The binder covered a patch of strands and adjoining loops on a lipoyl-binding domain-containing protein from a Candidatus Acetothermia bacterium, a surface that mixes nonpolar side chains with acidic ones. All structures and effects described here came from computation, and none was measured.

Target sequence: MLRGPAPPWCVVPDRPCPGAVPFSERGGPVEWEEKEGQVNIVVPDLGEVGEVKLVRWLRAAGEKIEAGEAVAEVEADKVVFVIESPSPGTLGRVLVAEGQTTRPGEPIACLRVG

Starting 70-residue minibinder: SGSDKKLYLITLQLAYNVFRRAGMSQSEAAKEAREKLKGMSRSEMKDYIKKYADKYLSDKMKKQAYKVLD

Co-folded model of the target and the binder:
Amino acid sequence: MLRGPAPPWCVVPDRPCPGAVPFSERGGPVEWEEKEGQVNIVVPDLGEVGEVKLVRWLRAAGEKIEAGEAVAEVEADKVVFVIESPSPGTLGRVLVAEGQTTRPGEPIACLRVG
Amino acid sequence: SGSDKKLYLITLQLAYNVFRRAGMSQSEAAKEAREKLKGMSRSEMKDYIKKYADKYLSDKMKKQAYKVLD
């Protein structure tokens, strides 16, 4: 995936930047505050997979999520992986849509912890 | 083979989940999971799945894991 540089106001590499959400969704909730802690939900980089396809989102933005709870399904090498939330929190906006490919280690959504 | 790859990938995801819940960061858990599996035989991977899958894998991943135990 080719990508331009991050906007100057994106100061945390492991957090969703405002530009990381769809622009058409920019008018939605913007209350993801740094002081409450946010983490990126990522496809784990397991070393044997170069690309994955996001098959389904199992949760919607705004839903409260438990640690280890399934949030998305991705597919690589004919195995469907279930992506689990790394911590409890509230699902923010998704960064990778159903049907899109991404690489392991890249964010697919943000999670507001707490 | 395809079966061996599936066993490996499922076990790798399982180990990642175990390390994440033990408190490792996402990048460290992935690294440790890869290192852990370098020393595992197929039998050891299956035993690991039997021991930990119910607690650390989602229902969908568990179904795939049980299929590779056959």
């Amino acid at each position: 995936m080719l990508r331009g540089p991050a906007p100057p106001w994106c100061v945390v590499p492991d957090r969703p930047c405002p530009g990381a959400v769809p622009f058409s969704e920019r008018g939605g909730p913007v209350e993801w505050e740094e002081k409450e802690g946010q983490v990126n939900i990522v496809v784990p980089d397991l070393g044997e997979v170069g690309e994955v396809k996001l098959v389904r989102w199992l949760r919607a933005a705004g839903e409260k999520i438990e640690a280890g709870e399934a949030v998305a399904e991705v597919e690589a090498d004919k195995v469907v992986f279930v992506i689990e939330s790394p911590s409890p929190g509230t699902l923010g906006r998704v960064l990778v849509a159903e049907g899109q490919t991404t690489r392991p280690g890249e964010p697919i959504a943000c999670l507001r912890v707490g | 083979s395809g079966s061996d790859k599936k066993l490996y990938l499922i076990t790798l995801q399982l180990a990642y989940n175990v390390f994440r819940r033990a408190g490792m960061s996402q990048s460290e858990a992935a690294k440790e999971a890869r290192e852990k599996l370098k020393g595992m035989s197929r039998s050891e991977m299956k035993d690991y799945i039997k021991k930990y899958a119910d607690k650390y894998l989602s229902d969908k991943m568990k179904k795939q894991a049980y299929k590779v135990l056959d």

In the starting model, the binder's first helix lay across target L46, V49, V79 and F81, its second helix reached target V42 and D45, and its fourth met the target strand from V80 to V82. Every swap was made in the binder, and each variant was compared with its parent, the best design up to that point.

Binding after L9A, Q13L and Y56M was predicted to be weaker. Binder L9 had rested against target V49, D77 and F81, and Q13 against F81, while Y56 had no consistent contact. The variant could not be placed reliably. Alanine may have left a gap where leucine had been, but the three swaps were not separated.

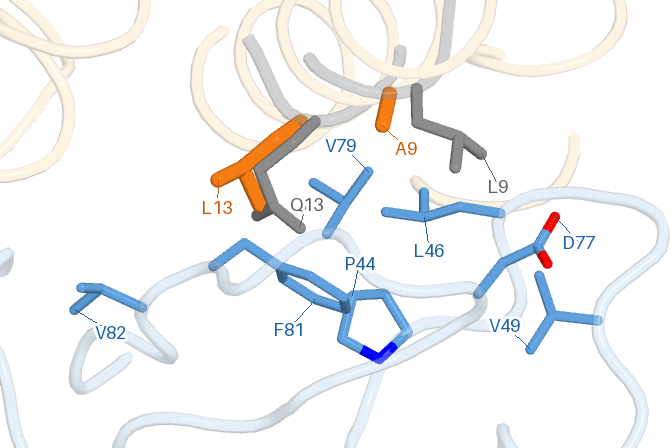
L9A and Q13L near target V49, D77 and F81, with old side chains in gray, new ones in orange and target residues in blue. These views use one predicted model apiece and draw its polar contacts as dashes; some don't hold up in repeat predictions, and the text doesn't count them.

For this binder, R20K was computed to be about neutral. The arginine had leaned on target P86, which the shorter lysine only grazed, and neighboring binder R21 lost its salt bridge to target E84. Neither interaction seemed essential, and the parent was kept.

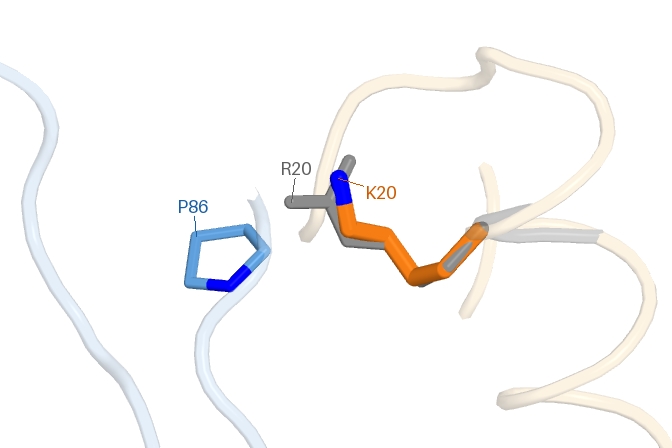
R20K beside target P86, with the old binder laid onto the new pose.

Versus the parent, Q26W was predicted to bind worse. Binder Q26, in the second helix, had hydrogen-bonded to the backbone of target N40 and touched V42. No dependable pose emerged with tryptophan, whose large, rigid ring may have been hard to accommodate there.

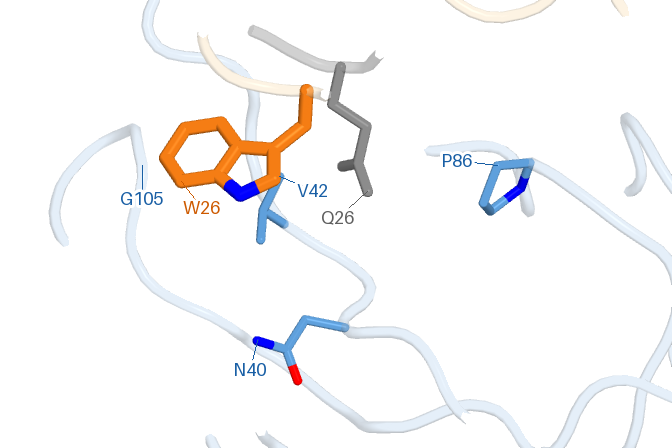
Q26W near target N40 and V42.

In the calculations, I10V appeared to compromise binding. Binder I10 had only brushed target V79, yet removing one methylene group left the complex poorly defined. So marginal a contact did not explain the result.

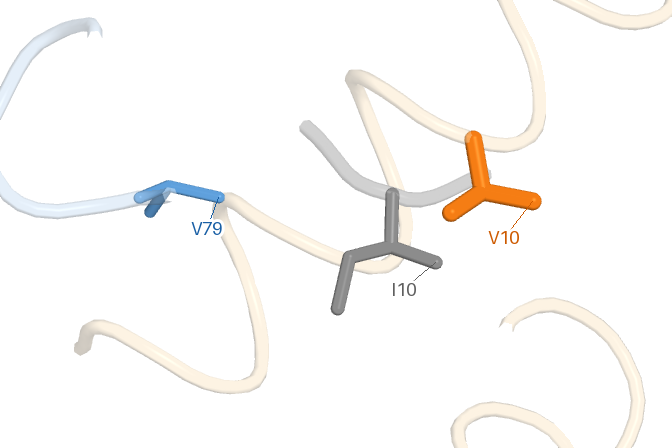
I10V next to target V79.

Predicted binding after R21Q, M61F and Q64G was weaker, and the binder's position became uncertain. Binder R21 had paired with target E84, M61 had lain against F81 and V82, and Q64 had hydrogen-bonded to the V80 backbone. The swaps removed a charge, introduced a stiff ring and put helix-destabilizing glycine in the fourth helix, any of which could have contributed.

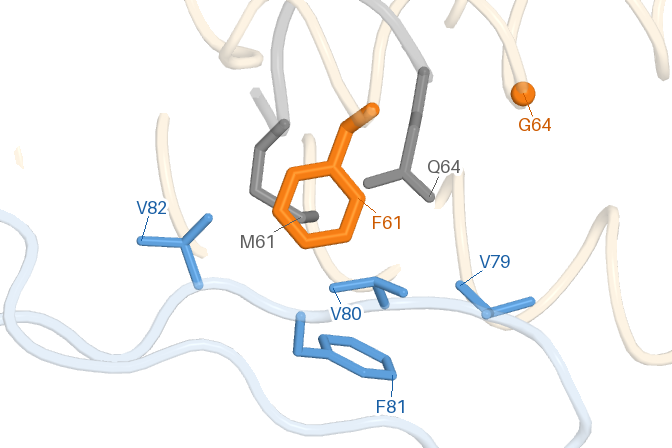
M61F and Q64G along target V79 to V82.

S58D was modelled as roughly binding-neutral. At this binder loop position, aspartate touched target V82 just as serine had. The added charge found no partner, and the swap was not carried forward.

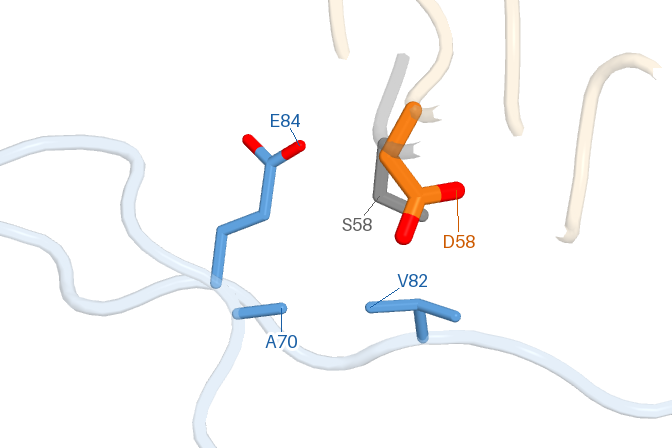
S58D near target V82 and E84.

Relative to the parent, the variant with Y16N, R21K and Q64L was expected to bind worse. Binder Y16 had covered target P44 and L46, R21 had paired with E84, and Q64 had engaged V80. Asparagine offers less nonpolar surface than tyrosine, and a leucine side chain cannot hydrogen-bond, but without a trustworthy pose the cause remained open.

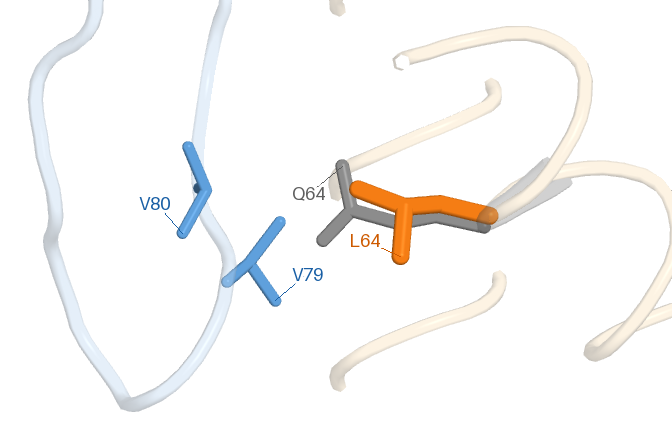
Q64L near target V79 and V80, with the variant laid onto the earlier design's pose.

K60W appeared, by prediction, to compromise binding severely. Binder K60 had formed a salt bridge with target E73 while lying against V80 and V82. The variant had no well-defined placement. Lysine's flexible stem and charged tip probably suited this mixed surface in a way that a bulky, neutral ring could not.

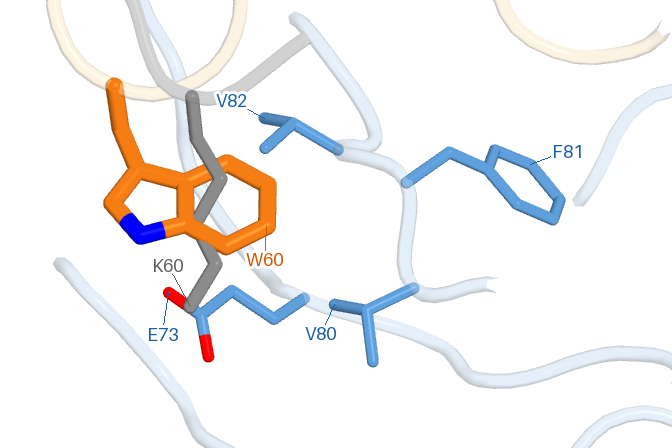
K60W among target E73, V80 and V82.

Computed binding after L12W and Q64V was much weaker, with no credible arrangement of the complex. Binder L12 had sat against target L46, where tryptophan may have been too large. Valine also removed the amide with which binder Q64 could bond to the target V80 backbone, and it favors helices less. Either swap could have been responsible.

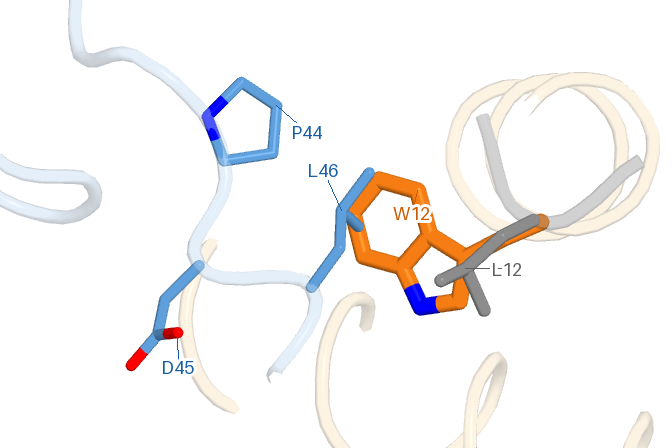
L12W near target P44 and L46, with the variant laid onto the earlier design's pose.

For this binder, Q13M was predicted to help binding. Glutamine had touched target F81, and methionine kept that contact while also reaching P44. Replacing a polar amide with a flexible nonpolar chain probably suited these two rings, enough to outweigh the loss of the salt bridge from binder R21 to target E84. This variant became the parent.

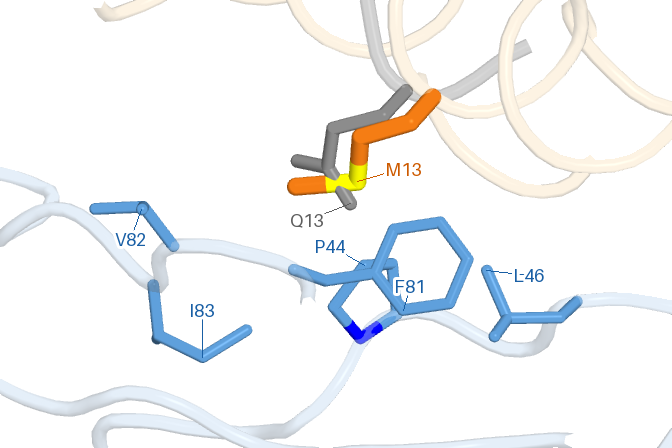
Q13M near target P44 and F81.

Against the new parent, A30F, R34Q and M61L together were predicted to bind far worse. Binder A30 had lightly touched target P44 and D45, R34 had formed a salt bridge with D45, and M61 had contacted F81. The model gave no reliable pose. Crowding by phenylalanine and loss of the charge pair were both plausible, and the leucine could not be excluded.

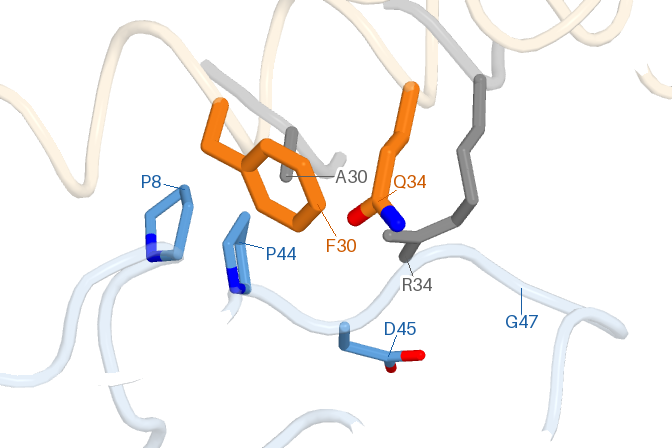
A30F and R34Q near target P44, D45 and G47.

In the model, L9Y with I10G appeared to compromise binding. Binder L9 had contacted target V49, D77 and F81. Tyrosine instead met L46, V49 and V79 and hydrogen-bonded to D77, while glycine gave up the faint contact of I10 with target V79. The binder shifted, bringing A30 against target P44 and D45 but losing contacts with P86 and V82. The new hydrogen bond evidently did not offset the combined costs, which may have included a less stable first helix.

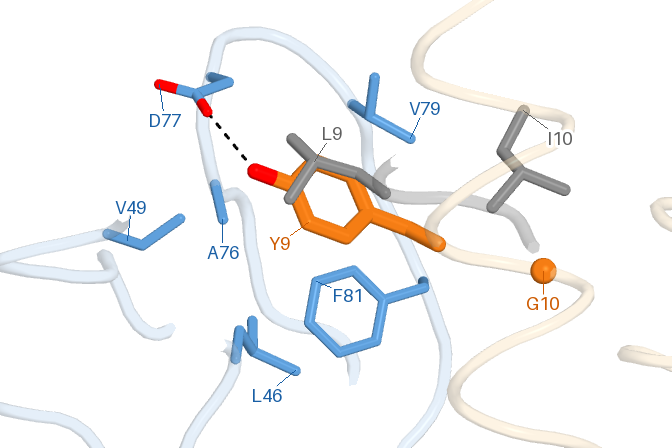
L9Y and I10G near target V49, D77, V79 and F81.

Binding after L9M and I10V was computed to be weaker. Methionine retained target V49 and F81 but lost D77, and valine skimmed V79 as isoleucine had. Because I10V alone had been unfavorable in the earlier parent, the decline could not be assigned to methionine.

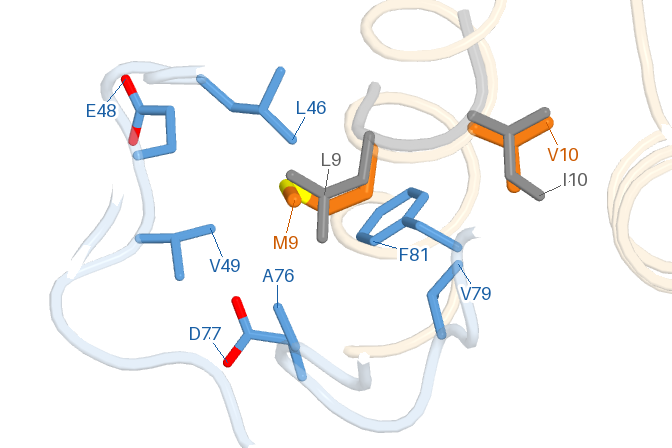
L9M and I10V near target V49, D77, V79 and F81.

S27Y with A30I was predicted to help this binder bind. Neither serine nor tyrosine at binder position 27 held a steady contact, whereas I30 reached target L46 in place of alanine's glancing contacts with P44 and D45. The pose moved: binder K6 hydrogen-bonded to the target D77 backbone, Y8 met G47, and L9 exchanged F81 for A76, while M13 and Y16 left P44. Nonpolar packing by I30 was a plausible cause, though it was not tested alone. Both swaps were carried forward.

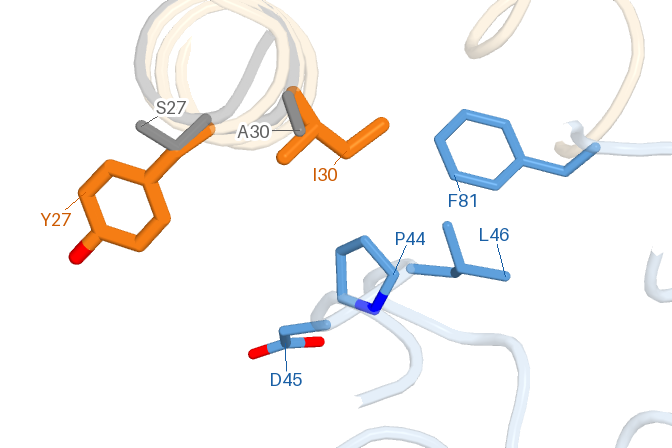
A30I and S27Y near target P44, D45 and L46, with the old binder laid onto the new pose.

Versus that parent, the variant with M13L, Y16K and M45K was expected to bind better. Binder L13 contacted target V79 as well as the F81 that methionine had touched. K16 gave up tyrosine's contact with F81, and binder position 45 stayed off the interface. In a shifted pose, binder L9 regained target F81, I10 settled on V79, and Y8 left G47 to hydrogen-bond to the L46 backbone, while K6 lost its hold on D77 and V79. Closer nonpolar packing along the first helix may have explained the gain, and all three swaps passed into the parent.

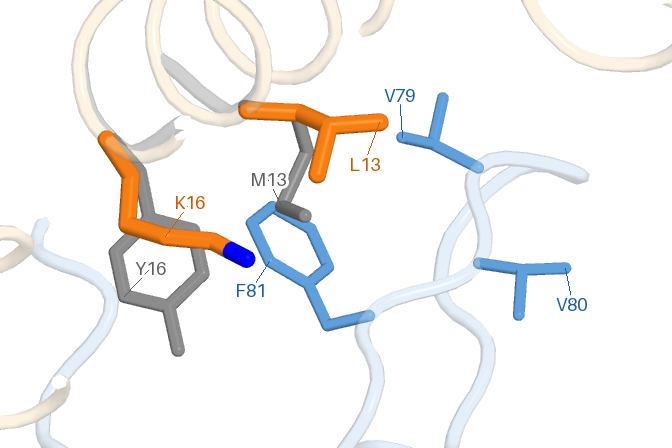
M13L and Y16K near target V79 and F81, with the old binder laid onto the new pose.

K31D with R34K appeared neutral in the prediction. Binder position 31 had no steady target contact with either charge. K34 preserved arginine's salt bridge and backbone hydrogen bond to target D45, losing only the contact with L46. Either basic residue therefore seemed adequate, and the parent was retained.

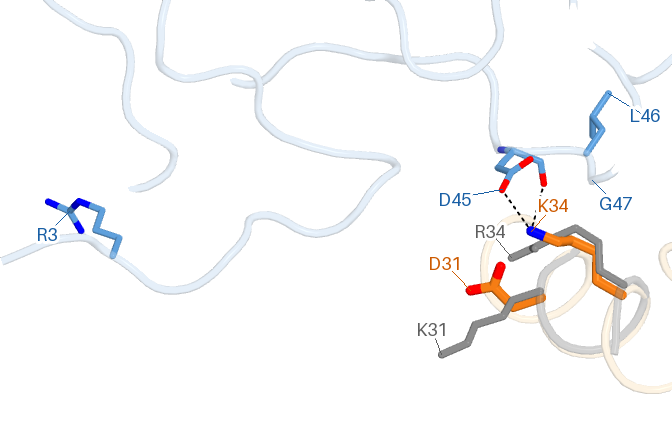
R34K and K31D near target D45, L46 and G47.

Predicted binding after Q26M was stronger. In the parent's pose, binder Q26 had hydrogen-bonded to the backbone of target V82 and E84 and touched I83 and E84. Methionine gave up those bonds but kept the packing and extended it to P44. Binder Y27 now bonded to the target E84 backbone and met P86, while R34 lost its backbone bond to D45. A slim nonpolar chain apparently fitted here, as tryptophan had not in the starting design. This variant became the parent.

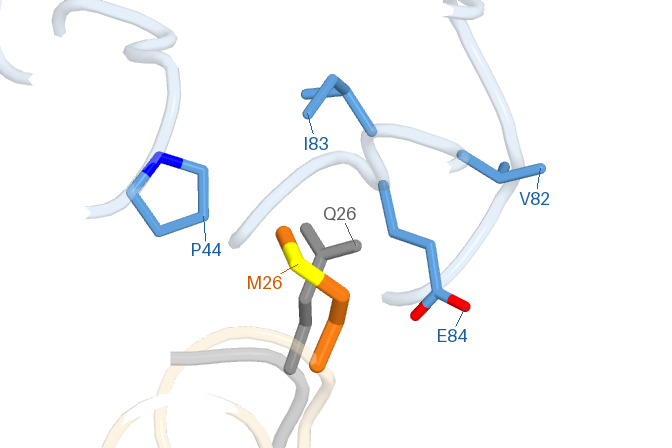
Q26M among target P44, I83 and E84.

For this binder, K6P, R34I and M61D were predicted to hinder binding greatly, and no convincing pose remained. Binder K6 had only skirted target D77 to V79, but proline can disturb a helix. Isoleucine could not reproduce the salt bridge from R34 to target D45, and aspartate put a charge where M61 had lain against target V79 and V80. Their separate effects were unresolved.

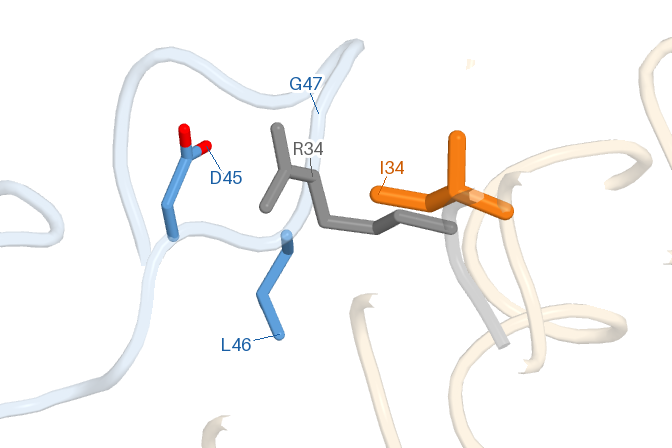
R34I near target D45, L46 and G47, with the variant laid onto the earlier design's pose.

The best design overall was the Q26M variant, which differed from the start by Q13L, Y16K, Q26M, S27Y, A30I and M45K. It was predicted to bind far better than the starting design, and its interface was modelled with confidence.

Final sequence: SGSDKKLYLITLLLAKNVFRRAGMSMYEAIKEAREKLKGMSRSEKKDYIKKYADKYLSDKMKKQAYKVLD

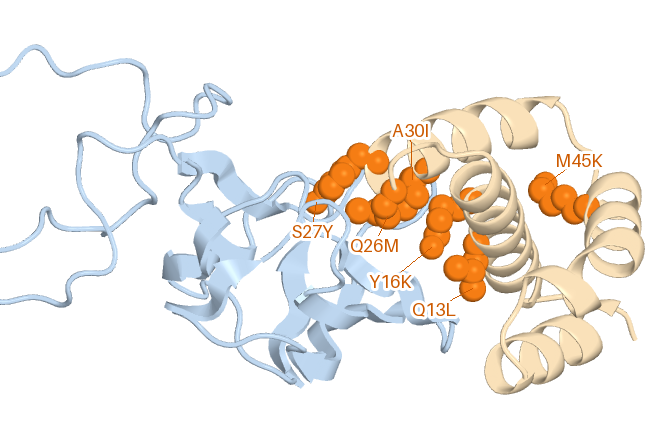
The final complex, with the target in pale blue, the binder in pale orange and side chains that differ from the start as orange spheres.

The predictions favored medium-sized nonpolar side chains over the target's hydrophobic patch. Binder L9, I10, L12 and L13 together covered target L46, V49, A76, V79 and F81, with M61 against V79 and V80. From the second helix, M26 met target P44, I83 and E84, and I30 met P44 and L46. Around this core, binder Y8 hydrogen-bonded to the backbone of target L46, and Y27 to that of V42 and E84. Basic residues complemented the target's acids, R20 pairing with E84 and arginine or lysine at binder position 34 with D45.

The predictions disfavored tryptophan at binder positions 26 and 60 and valine at position 10, each tested alone in the starting design. With less certainty, because the swaps came in groups, they also argued against replacing binder L9, M61 or Q64, placing large rings at positions 12 or 30, removing the positive charge at position 34, and putting glycine or proline into the contacting helices.